Reading a nanobody interface, one candidate at a time

Target, peptidoglycan-associated lipoprotein from a Rhodospirillaceae bacterium: MTRVLFGLTTAAFVLSACQTTPSQNDDVSGLGDADSELITGALSTGDIDGLALDRPVPTLEWVSYAYGDRVLFDSDSAGLTTEGQEIVRGWADWMKMFPDIVVRIEGHCDERGTREYNLALGEKRATAVRNLLIALGVAPHRIAVVSYGKERPVVAGHTAESWSENRRGVLTLI

Starting nanobody: QVQLVESGGGLVQAEGSLRLSCLVSGDVRILNNMGWYRQAPGKQREFVARIMVLTPNIYADSVRGRFTISKDNSKKTLYLQMGSLQPEDTAVYYCRLLRRPSYWGQGTQVTVSS

The two are predicted to dock like this:
């Protein structure tokens, strides 16, 4: 059971929020190129209103913008690729900034193979992501996994491109 | 509507260099969640490099140290500077913008001769 008192007491630290210190000194050095856009992460980041890369917030929209919301897998594999490992590392960093976040990792497969086989493969894919998050310091209770097997394609079709998009582990929030 | 157009491919001798460009058109102001992939004849498309905004850029082990990914937001262009090219780098190179589903360019051929 039991009790979960949201409204947990300790949100008291938010009260200094009106003291946002602009970060002005970290991006100006190291820019040696003629294209010296100072990417401070303010509204100039752009695709998504109200998101700034230098101001993390505990939303799926922010983490998706900063790191992506999914990792892709090779055919018939639950092993995280180099790209996938770095994305998950970003997710772990973000979850450590926001200790109250709980995620669910969805495992997905392309259409090939039986429904039962792909349900198991999706579970292994989601579990691989969970295990890396744990190894990176995220508490196990903050990470749920689910497999959808091949039942929820993001791209329908019978091509290598469709299949590569569907072999994925997807970050969602609970 | 977003479109990606790669250019800069060609024939080059081993140990040579090429710079690929990916022009992004449409409603994208800051380039992020983008990368380069390649497909050699008879192989599946494989990851090459990904631009990251808050962390170091990501490279496949086979190209680390030889290739550099970069971007120019004002020109809406993603770049791949490829150095120390080897015949094994011969492939069609694709630009990708990760969305649901991703956008892909049409590809540009890179051929490295010995």
């Amino acid at each position: 059971m039991t009790r979960v008192l949201f409204g947990l007491t300790t949100a008291a630290f938010v009260l200094s929020a009106c003291q946002t210190t602009p970060s002005q000194n970290d991006d100006v050095s190291g820019l040696g190129d003629a294209d010296s856009e100072l990417i401070t992460g303010a509204l100039s980041t752009g695709d998504i209103d109200g998101l700034a890369l230098d101001r993390p917030v505990p939303t799926l929209e922010w983490v998706s913008y900063a790191y992506g919301d999914r990792v892709l897998f090779d055919s018939d594999s639950a092993g995280l690729t180099t790209e996938g490992q770095e994305i998950v590392r970003g997710w772990a960093d973000w979850m450590k900034m926001f200790p109250d976040i709980v995620v669910r990792i969805e495992g997905h497969c392309d259409e090939r193979g039986t429904r039962e086989y792909n349900l198991a493969l999706g579970e292994k894919r989601a579990t691989a992501v969970r295990n890396l998050l744990i190894a990176l310091g995220v508490a196990p209770h903050r990470i749920a996994v689910v497999s959808y097997g091949k039942e929820r394609p993001v791209v329908a079709g019978h091509t290598a491109e469709s299949w590569s998009e569907n072999r994925r582990g997807v970050l969602t929030l609970i | 509507q977003v479109q990606l157009v790669e250019s800069g491919g060609g024939l080059v001798q081993a140990e040579g260099s090429l710079r690929l460009s990916c022009l992004v058109s449409g409603d994208v102001r800051i380039l992020n969640n983008m990368g380069w992939y390649r497909q050699a004849p008879g192989k599946q498309r494989e990851f090459v490099a990904r631009i990251m905004v808050l962390t170091p850029n990501i490279y496949a082990d086979s190209v680390r140290g030889r290739f550099t990914i970069s971007k120019d937001n004002s020109k809406k262009t993603l770049y791949l500077q490829m150095g120390s090219l080897q015949p094994e780098d011969t492939a069609v190179y694709y630009c990708r913008l990760l969305r649901r589903p991703s956008y892909w360019g049409q590809g540009t051929q890179v051929t490295v001769s010995s």

The site on the target combines a nonpolar patch (Leu53, Tyr65, Ala66, Tyr67), an acidic helix (Glu83, Glu86), a charged stretch (Asp69, Arg70), and Val154 and Val155 near Glu161 and Glu165. The nanobody meets it with its framework and its three binding loops, CDR1 to CDR3. Numbering is sequential along each chain.

All structures and binding outcomes here are in silico predictions, reflecting how a model rates the interface, and none is measured. Each candidate makes replacements in the parent, the best design so far, and is compared with it.

1. What do R50F and L54F in CDR2 do alongside P101M in CDR3? Result: predicted binding is far weaker, and no reliable pose emerges. In the parent, binder Arg50 forms a salt bridge with target Glu83 and hydrogen-bonds to the target's Tyr67 backbone. Phenylalanine can do neither, a plausible cause, though the nonpolar contacts of binder Leu54 and Pro101 are also at stake.

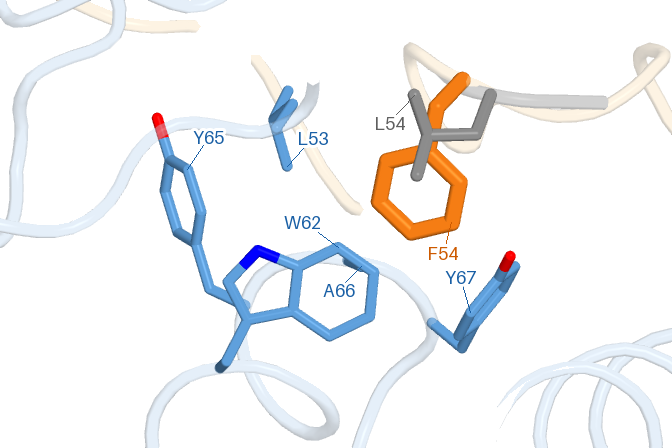
L54F laid onto the parent's pose near target Leu53, Trp62 and Tyr65, with the old side chain gray, the new one orange and target residues blue. Dashes in these pictures mark polar contacts in a single prediction; a bond that most other predictions lack is treated as absent in the text.

2. How do R50I, I58L and Y59G, all in CDR2, fare? Result: the candidate underperforms badly in silico, with no dependable pose. Binder position 50 again loses its charge, while Ile58, which rests against target Glu86, changes shape. Glycine at 59 may also loosen the backbone, so the cause stays open.

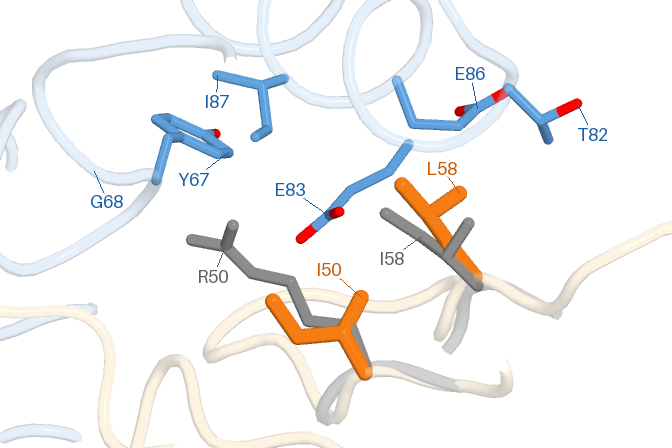
I58L and R50I laid onto the parent's pose near target Tyr67, Glu83 and Glu86.

3. What follows from D27N in CDR1 with R96D and S102F in CDR3? Result: the set is predicted to weaken binding greatly, leaving the pose uncertain. Binder Asp27 only grazes the target, but Arg96 and Ser102 both engage target Glu165. Aspartate would probably repel that carboxylate, and phenylalanine has no hydroxyl to offer it.

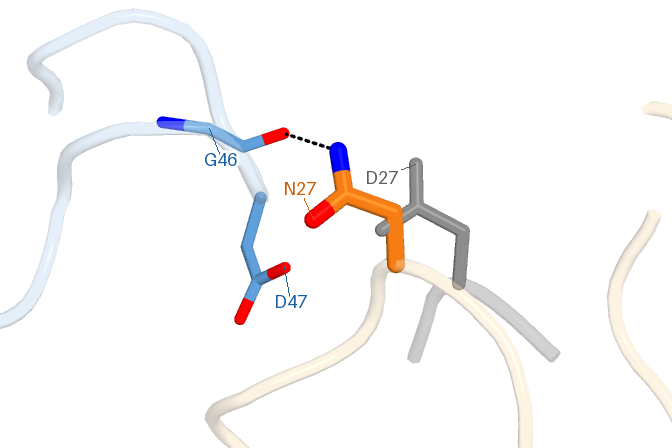
D27N near target Gly46 and Asp47.

4. What happens with one replacement per loop, I30D, L54F and S102G? Result: the candidate outperforms in silico and becomes the parent. Binder Phe54 keeps contact with target Trp62 and trades Leu53 for Tyr65 and Ala66. Binder Gly102 bonds to target Glu165 through its backbone, while Asp30 only brushes target Tyr65. As the pose shifts, binder Gln44 gains a hydrogen bond to the target's Ser75 backbone, and binder Asn32 and Asn33 each lose one. No single replacement can claim the gain, but L54F now looks an unlikely sole cause of candidate 1's decline.

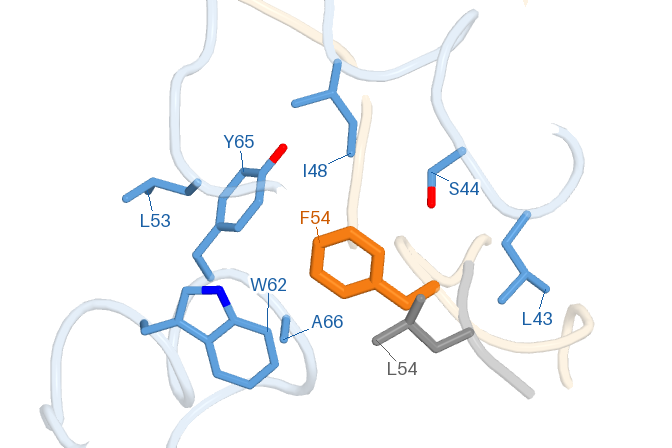
L54F among target Leu53, Trp62, Tyr65 and Ala66.

5. Where does F54V lead when joined by L98G and R100S in CDR3? Result: predicted binding is stronger, and all three carry forward. In a shifted pose, the smaller binder Val54 nestles against target Leu53 and Tyr67, while Gly98 gives up only a glancing contact. Binder Arg100 had paired with target Asp69 but lay beside the like-charged Arg70; serine hydrogen-bonds to Arg70 instead. Relief of repulsion may help, though the three effects cannot be separated.

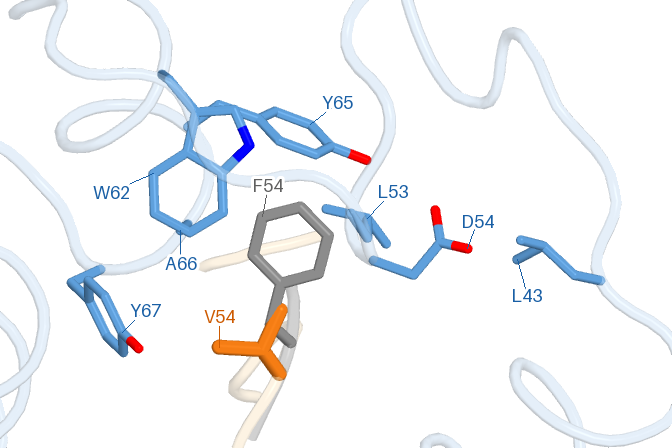
F54V near target Leu53, Trp62 and Tyr67.

6. What does I58H do on its own in CDR2? Result: it is predicted to weaken binding sharply, and the model settles on no pose. Binder Ile58 lies against target Thr82, Glu83 and Glu86. Even acidic side chains have nonpolar stems, and a branched hydrocarbon probably fits these better than a flat, polar ring.

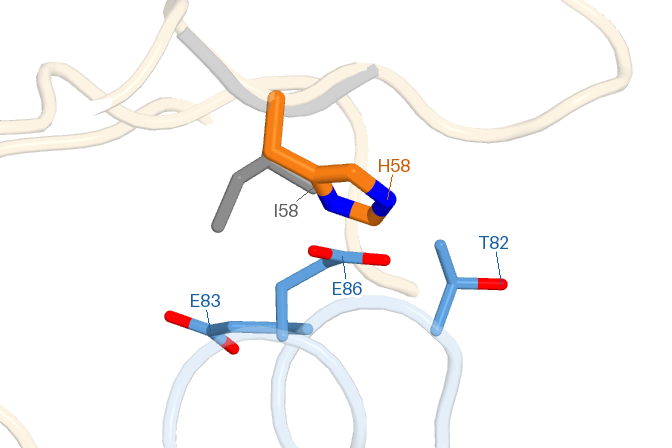
I58H laid onto the parent's pose beside target Thr82, Glu83 and Glu86.

7. How does CDR3 respond to S100R, P101I and G102S? Result: the candidate falls far below the parent in silico. Binder Ile101 still touches target Val154 and Val155 but lacks proline's contact with Glu165. Although binder Ser102 adds a hydrogen bond to that glutamate, the pose shifts and binder Arg96 abandons it for target Glu83. Replacing both proline and glycine may reshape the loop.

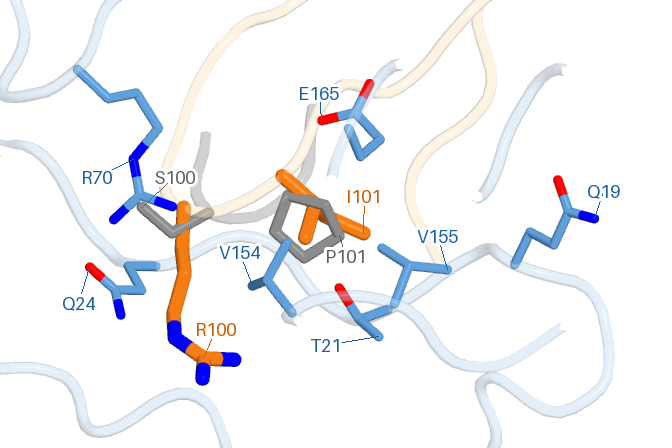
P101I and S100R near target Arg70, Val154 and Val155, with the parent laid onto the new pose.

8. What comes of three aromatic replacements, N33F, V53W and R96F, one in each loop? Result: predicted binding is much weaker, with no trustworthy pose. The rings cannot reproduce binder Asn33's hydrogen bond to the target's Tyr65 backbone or binder Arg96's salt bridge with target Glu165. Tryptophan may also crowd target Leu53, where valine fits.

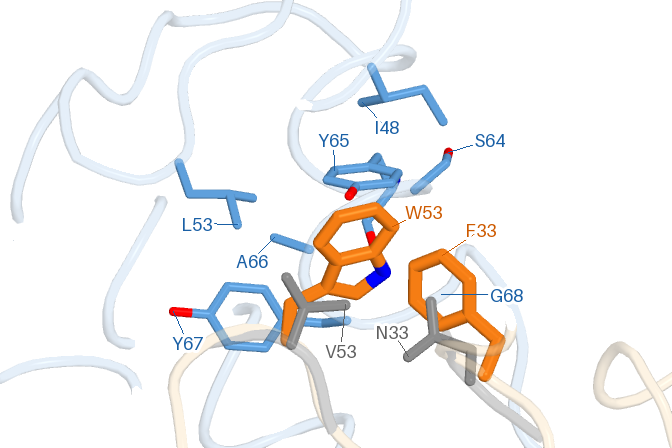
V53W and N33F laid onto the parent's pose near target Leu53 and Tyr65.

9. Does N57M in CDR2 make a difference? Result: it underperforms in silico. Neither side chain holds a steady contact with the target. Elsewhere, binder Asp30 loses its hydrogen bond to target Tyr65, while binder Asn33 and Val54 gain contacts. These mixed changes do not explain the decline.

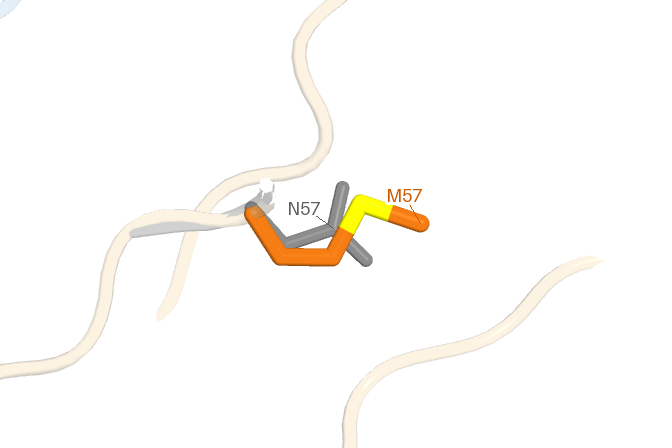
N57M, with the parent laid onto the new pose and no target residue close enough to draw.

10. What is the effect of N32M in CDR1 with V53I and P56L in CDR2? Result: predicted binding drops steeply. Binder Met32 leans on target Tyr65 where asparagine made a hydrogen bond, and binder Ile53 keeps valine's contact with target Leu53. Position 56 makes no lasting contact, but its proline may shape CDR2. Binder Pro101 slips off target Glu165, and new backbone bonds from binder Asn33 evidently do not compensate.

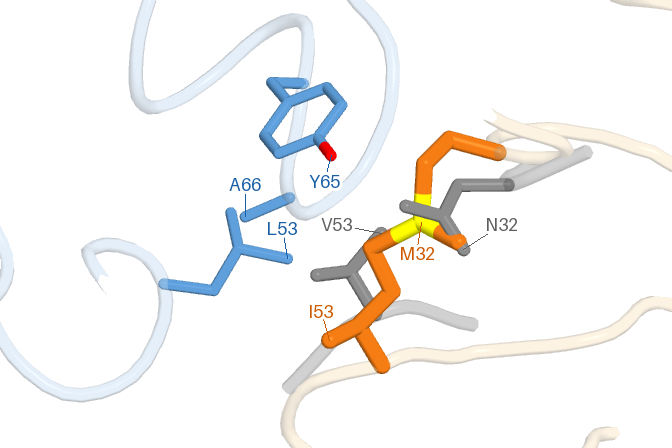
V53I and N32M beside target Leu53, Tyr65 and Ala66.

11. How do R29L, I58F and R99G, spread over the three loops, compare? Result: together they underperform by a wide margin in silico. Binder Phe58 touches the same residues as isoleucine, and position 99 stays marginal. Binder Leu29 loses arginine's contact with target Ile48, the pose moves, and binder Asn32 no longer bonds to target Tyr65. Removing two positive charges near a largely acidic site may contribute.

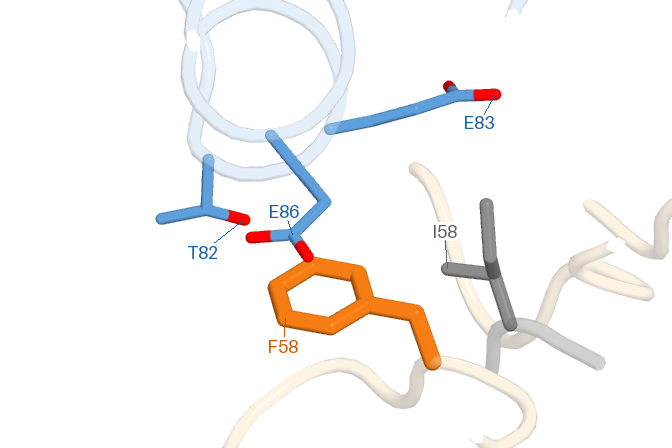
I58F beside target Thr82, Glu83 and Glu86.

12. What about D30A in CDR1 with T55V and I58S in CDR2? Result: the combination is predicted to weaken binding severely, and no convincing pose is found. Alanine cannot keep binder Asp30's hydrogen bond to target Tyr65, and serine offers less surface than Ile58 to the target's acidic helix. Either could matter; binder Thr55 only skims target Tyr67.

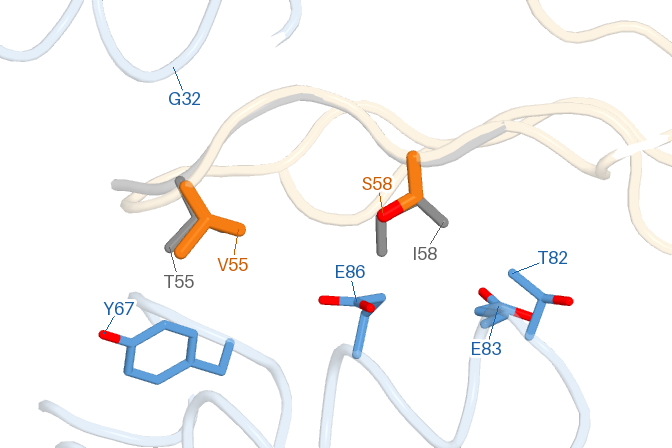
I58S and T55V laid onto the parent's pose near target Tyr67, Thr82 and Glu86.

13. What does R50W do alone in CDR2? Result: predicted binding is far weaker, without a credible pose. Binder Arg50 combines a salt bridge to target Glu83, a bond to the Tyr67 backbone and packing against Ile87. Tryptophan is large but uncharged. With phenylalanine and isoleucine also in losing candidates, this position appears to need arginine's charge and reach.

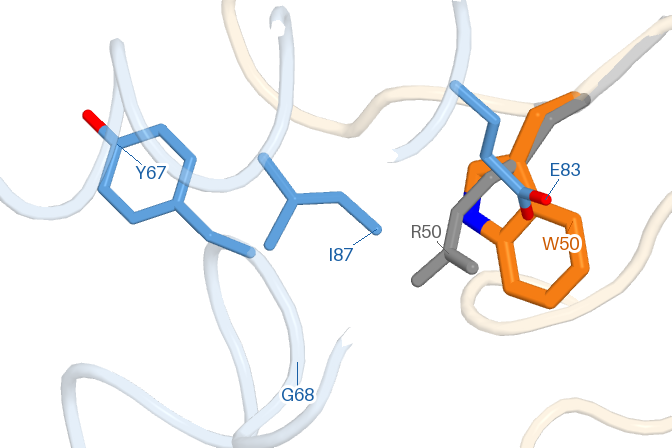
R50W laid onto the parent's pose among target Tyr67, Glu83 and Ile87.

14. How do T55G in CDR2 and S100T and G102S in CDR3 play out? Result: the candidate underperforms heavily in silico. Binder Thr100 touches target Val154 instead of bonding to Arg70, and Gly55 drops a faint contact. Binder Ser102 still bonds to target Glu165, but the pose shifts and binder Pro101 loses target Val154 and Glu165. As in candidate 7, a disturbed CDR3 is a reasonable suspect.

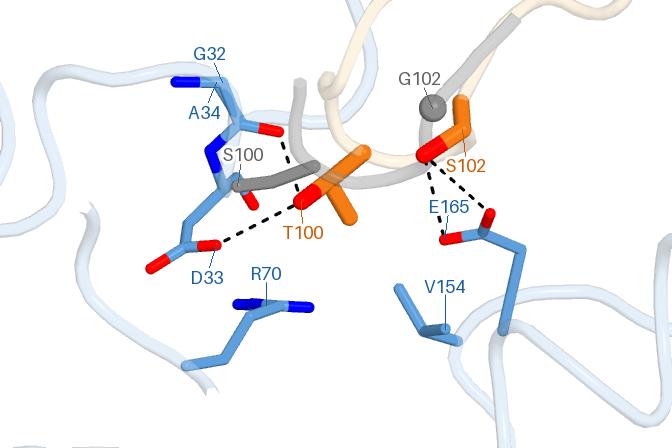
S100T and G102S near target Arg70, Val154 and Glu165, with the parent laid onto the new pose.

15. What does G98Q in CDR3 change by itself? Result: it is predicted to strengthen binding and joins the parent. Where glycine made no steady contact, binder Gln98 lightly touches target Gly68, Asp69 and Arg70, and binder Val54 gains contact with target Ala66. A neutral, polar side chain may suit this stretch of mixed charge, although such light contacts explain the gain only partly.

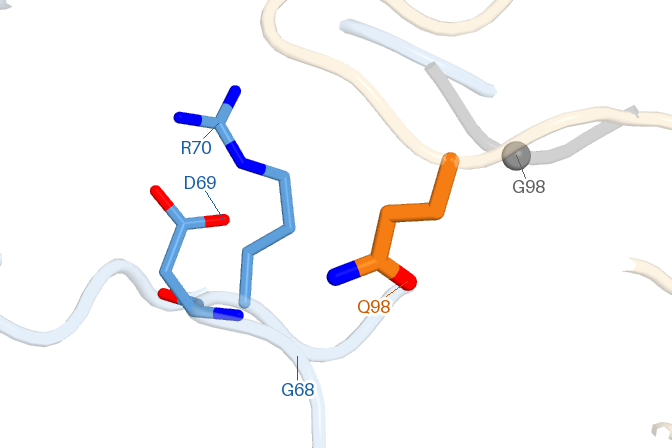
G98Q beside target Gly68, Asp69 and Arg70.

16. Where do R29I and N33G in CDR1 lead with T55N in CDR2? Result: predicted binding is weaker. Glycine forfeits binder Asn33's hydrogen bonds to the backbone of target Ser64 and Tyr65, and the pose shifts. Binder Ile29 and Asn55 make only glancing contacts, probably too little to offset that loss.

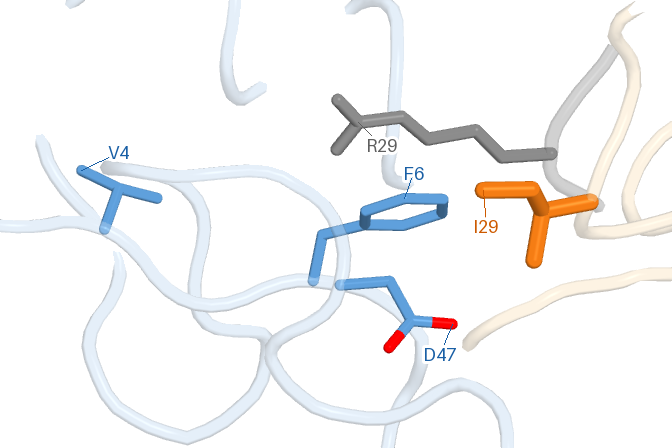
R29I near target Val4, Phe6 and Asp47.

17. What follows from V53L in CDR2 with Q98V and P101G in CDR3? Result: the candidate trails the parent by a long way in silico. The binder's new Leu53 keeps the target's Leu53 and Tyr65 but loses Ala66. Binder Val98 makes no steady contact, and Gly101 merely brushes the target valines that proline covered. The pose moves and binder Asn32, Ser100 and Gly102 lose hydrogen bonds, perhaps partly because CDR3 is floppier.

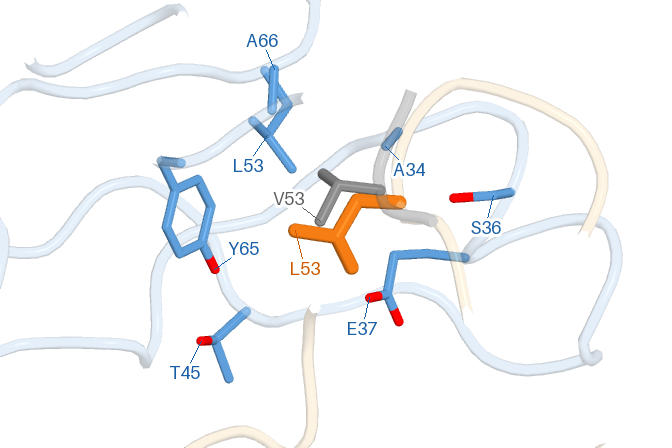
V53L near target Leu53, Tyr65 and Ala66.

18. How does S100K in CDR3 fare alone? Result: predicted binding is essentially unchanged, and the parent stays. Binder Lys100 trades serine's hydrogen bond for a salt bridge with target Asp69, but sits against the positive Arg70. Binder Asp30 and Gln44 also each lose a contact. Gains and losses seem to cancel, so a positive charge here is tolerated without benefit.

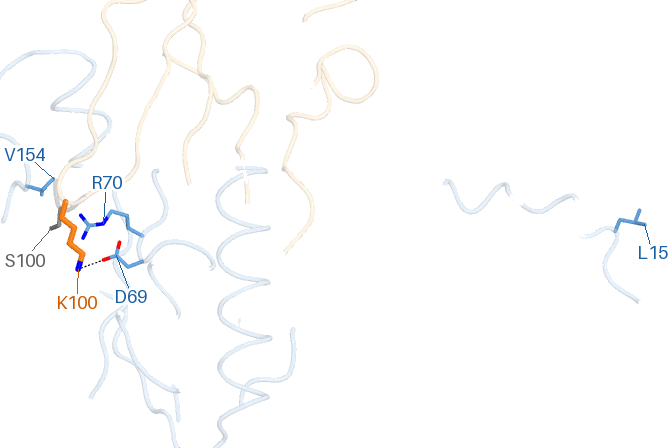
S100K beside target Asp69 and Arg70.

The best design overall is candidate 15, which differs from the start by I30D, L54V, L98Q, R100S and S102G. Its predicted binding is far stronger than the starting nanobody's, and its interface is modelled with confidence.

Final sequence: QVQLVESGGGLVQAEGSLRLSCLVSGDVRDLNNMGWYRQAPGKQREFVARIMVVTPNIYADSVRGRFTISKDNSKKTLYLQMGSLQPEDTAVYYCRLQRSPGYWGQGTQVTVSS

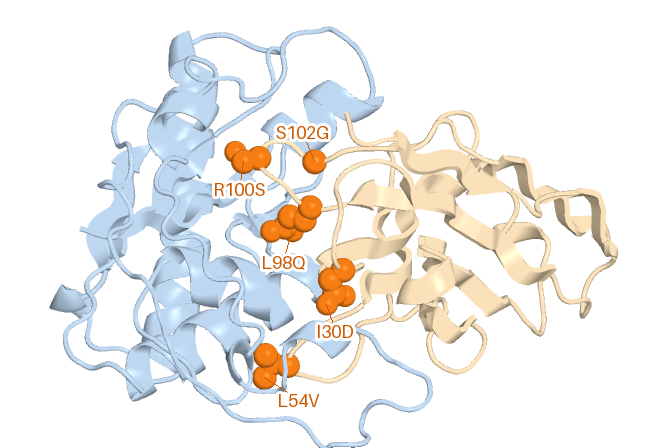
The whole final complex, target pale blue and binder pale orange, with side chains that differ from the start as orange spheres.

The predictions favor a binder that answers the target's glutamates with arginine: Arg50 for Glu83, Arg96 for Glu165 and Arg45 for Glu161, with hydrogen bonds from framework Tyr37 and Trp104. They favor compact nonpolar side chains at binder Val53 and Val54 on the patch around target Leu53, and Ile58 against the acidic helix. Binder Asp30, Asn32 and Asn33 supply polar partners for target Tyr65 and the nearby backbone. In CDR3, they favor neutral, polar Gln98 and Ser100 beside target Asp69 and Arg70, with lysine about equal at 100, then Pro101 on the target's valines and Gly102 at Glu165.

Replacements tested alone argue against tryptophan at binder position 50, histidine at 58 and methionine at 57. More tentatively, since the evidence comes from combinations, the predictions disfavor removing Arg96, stripping CDR1 of its hydrogen bonds or disturbing the Pro101–Gly102 pair.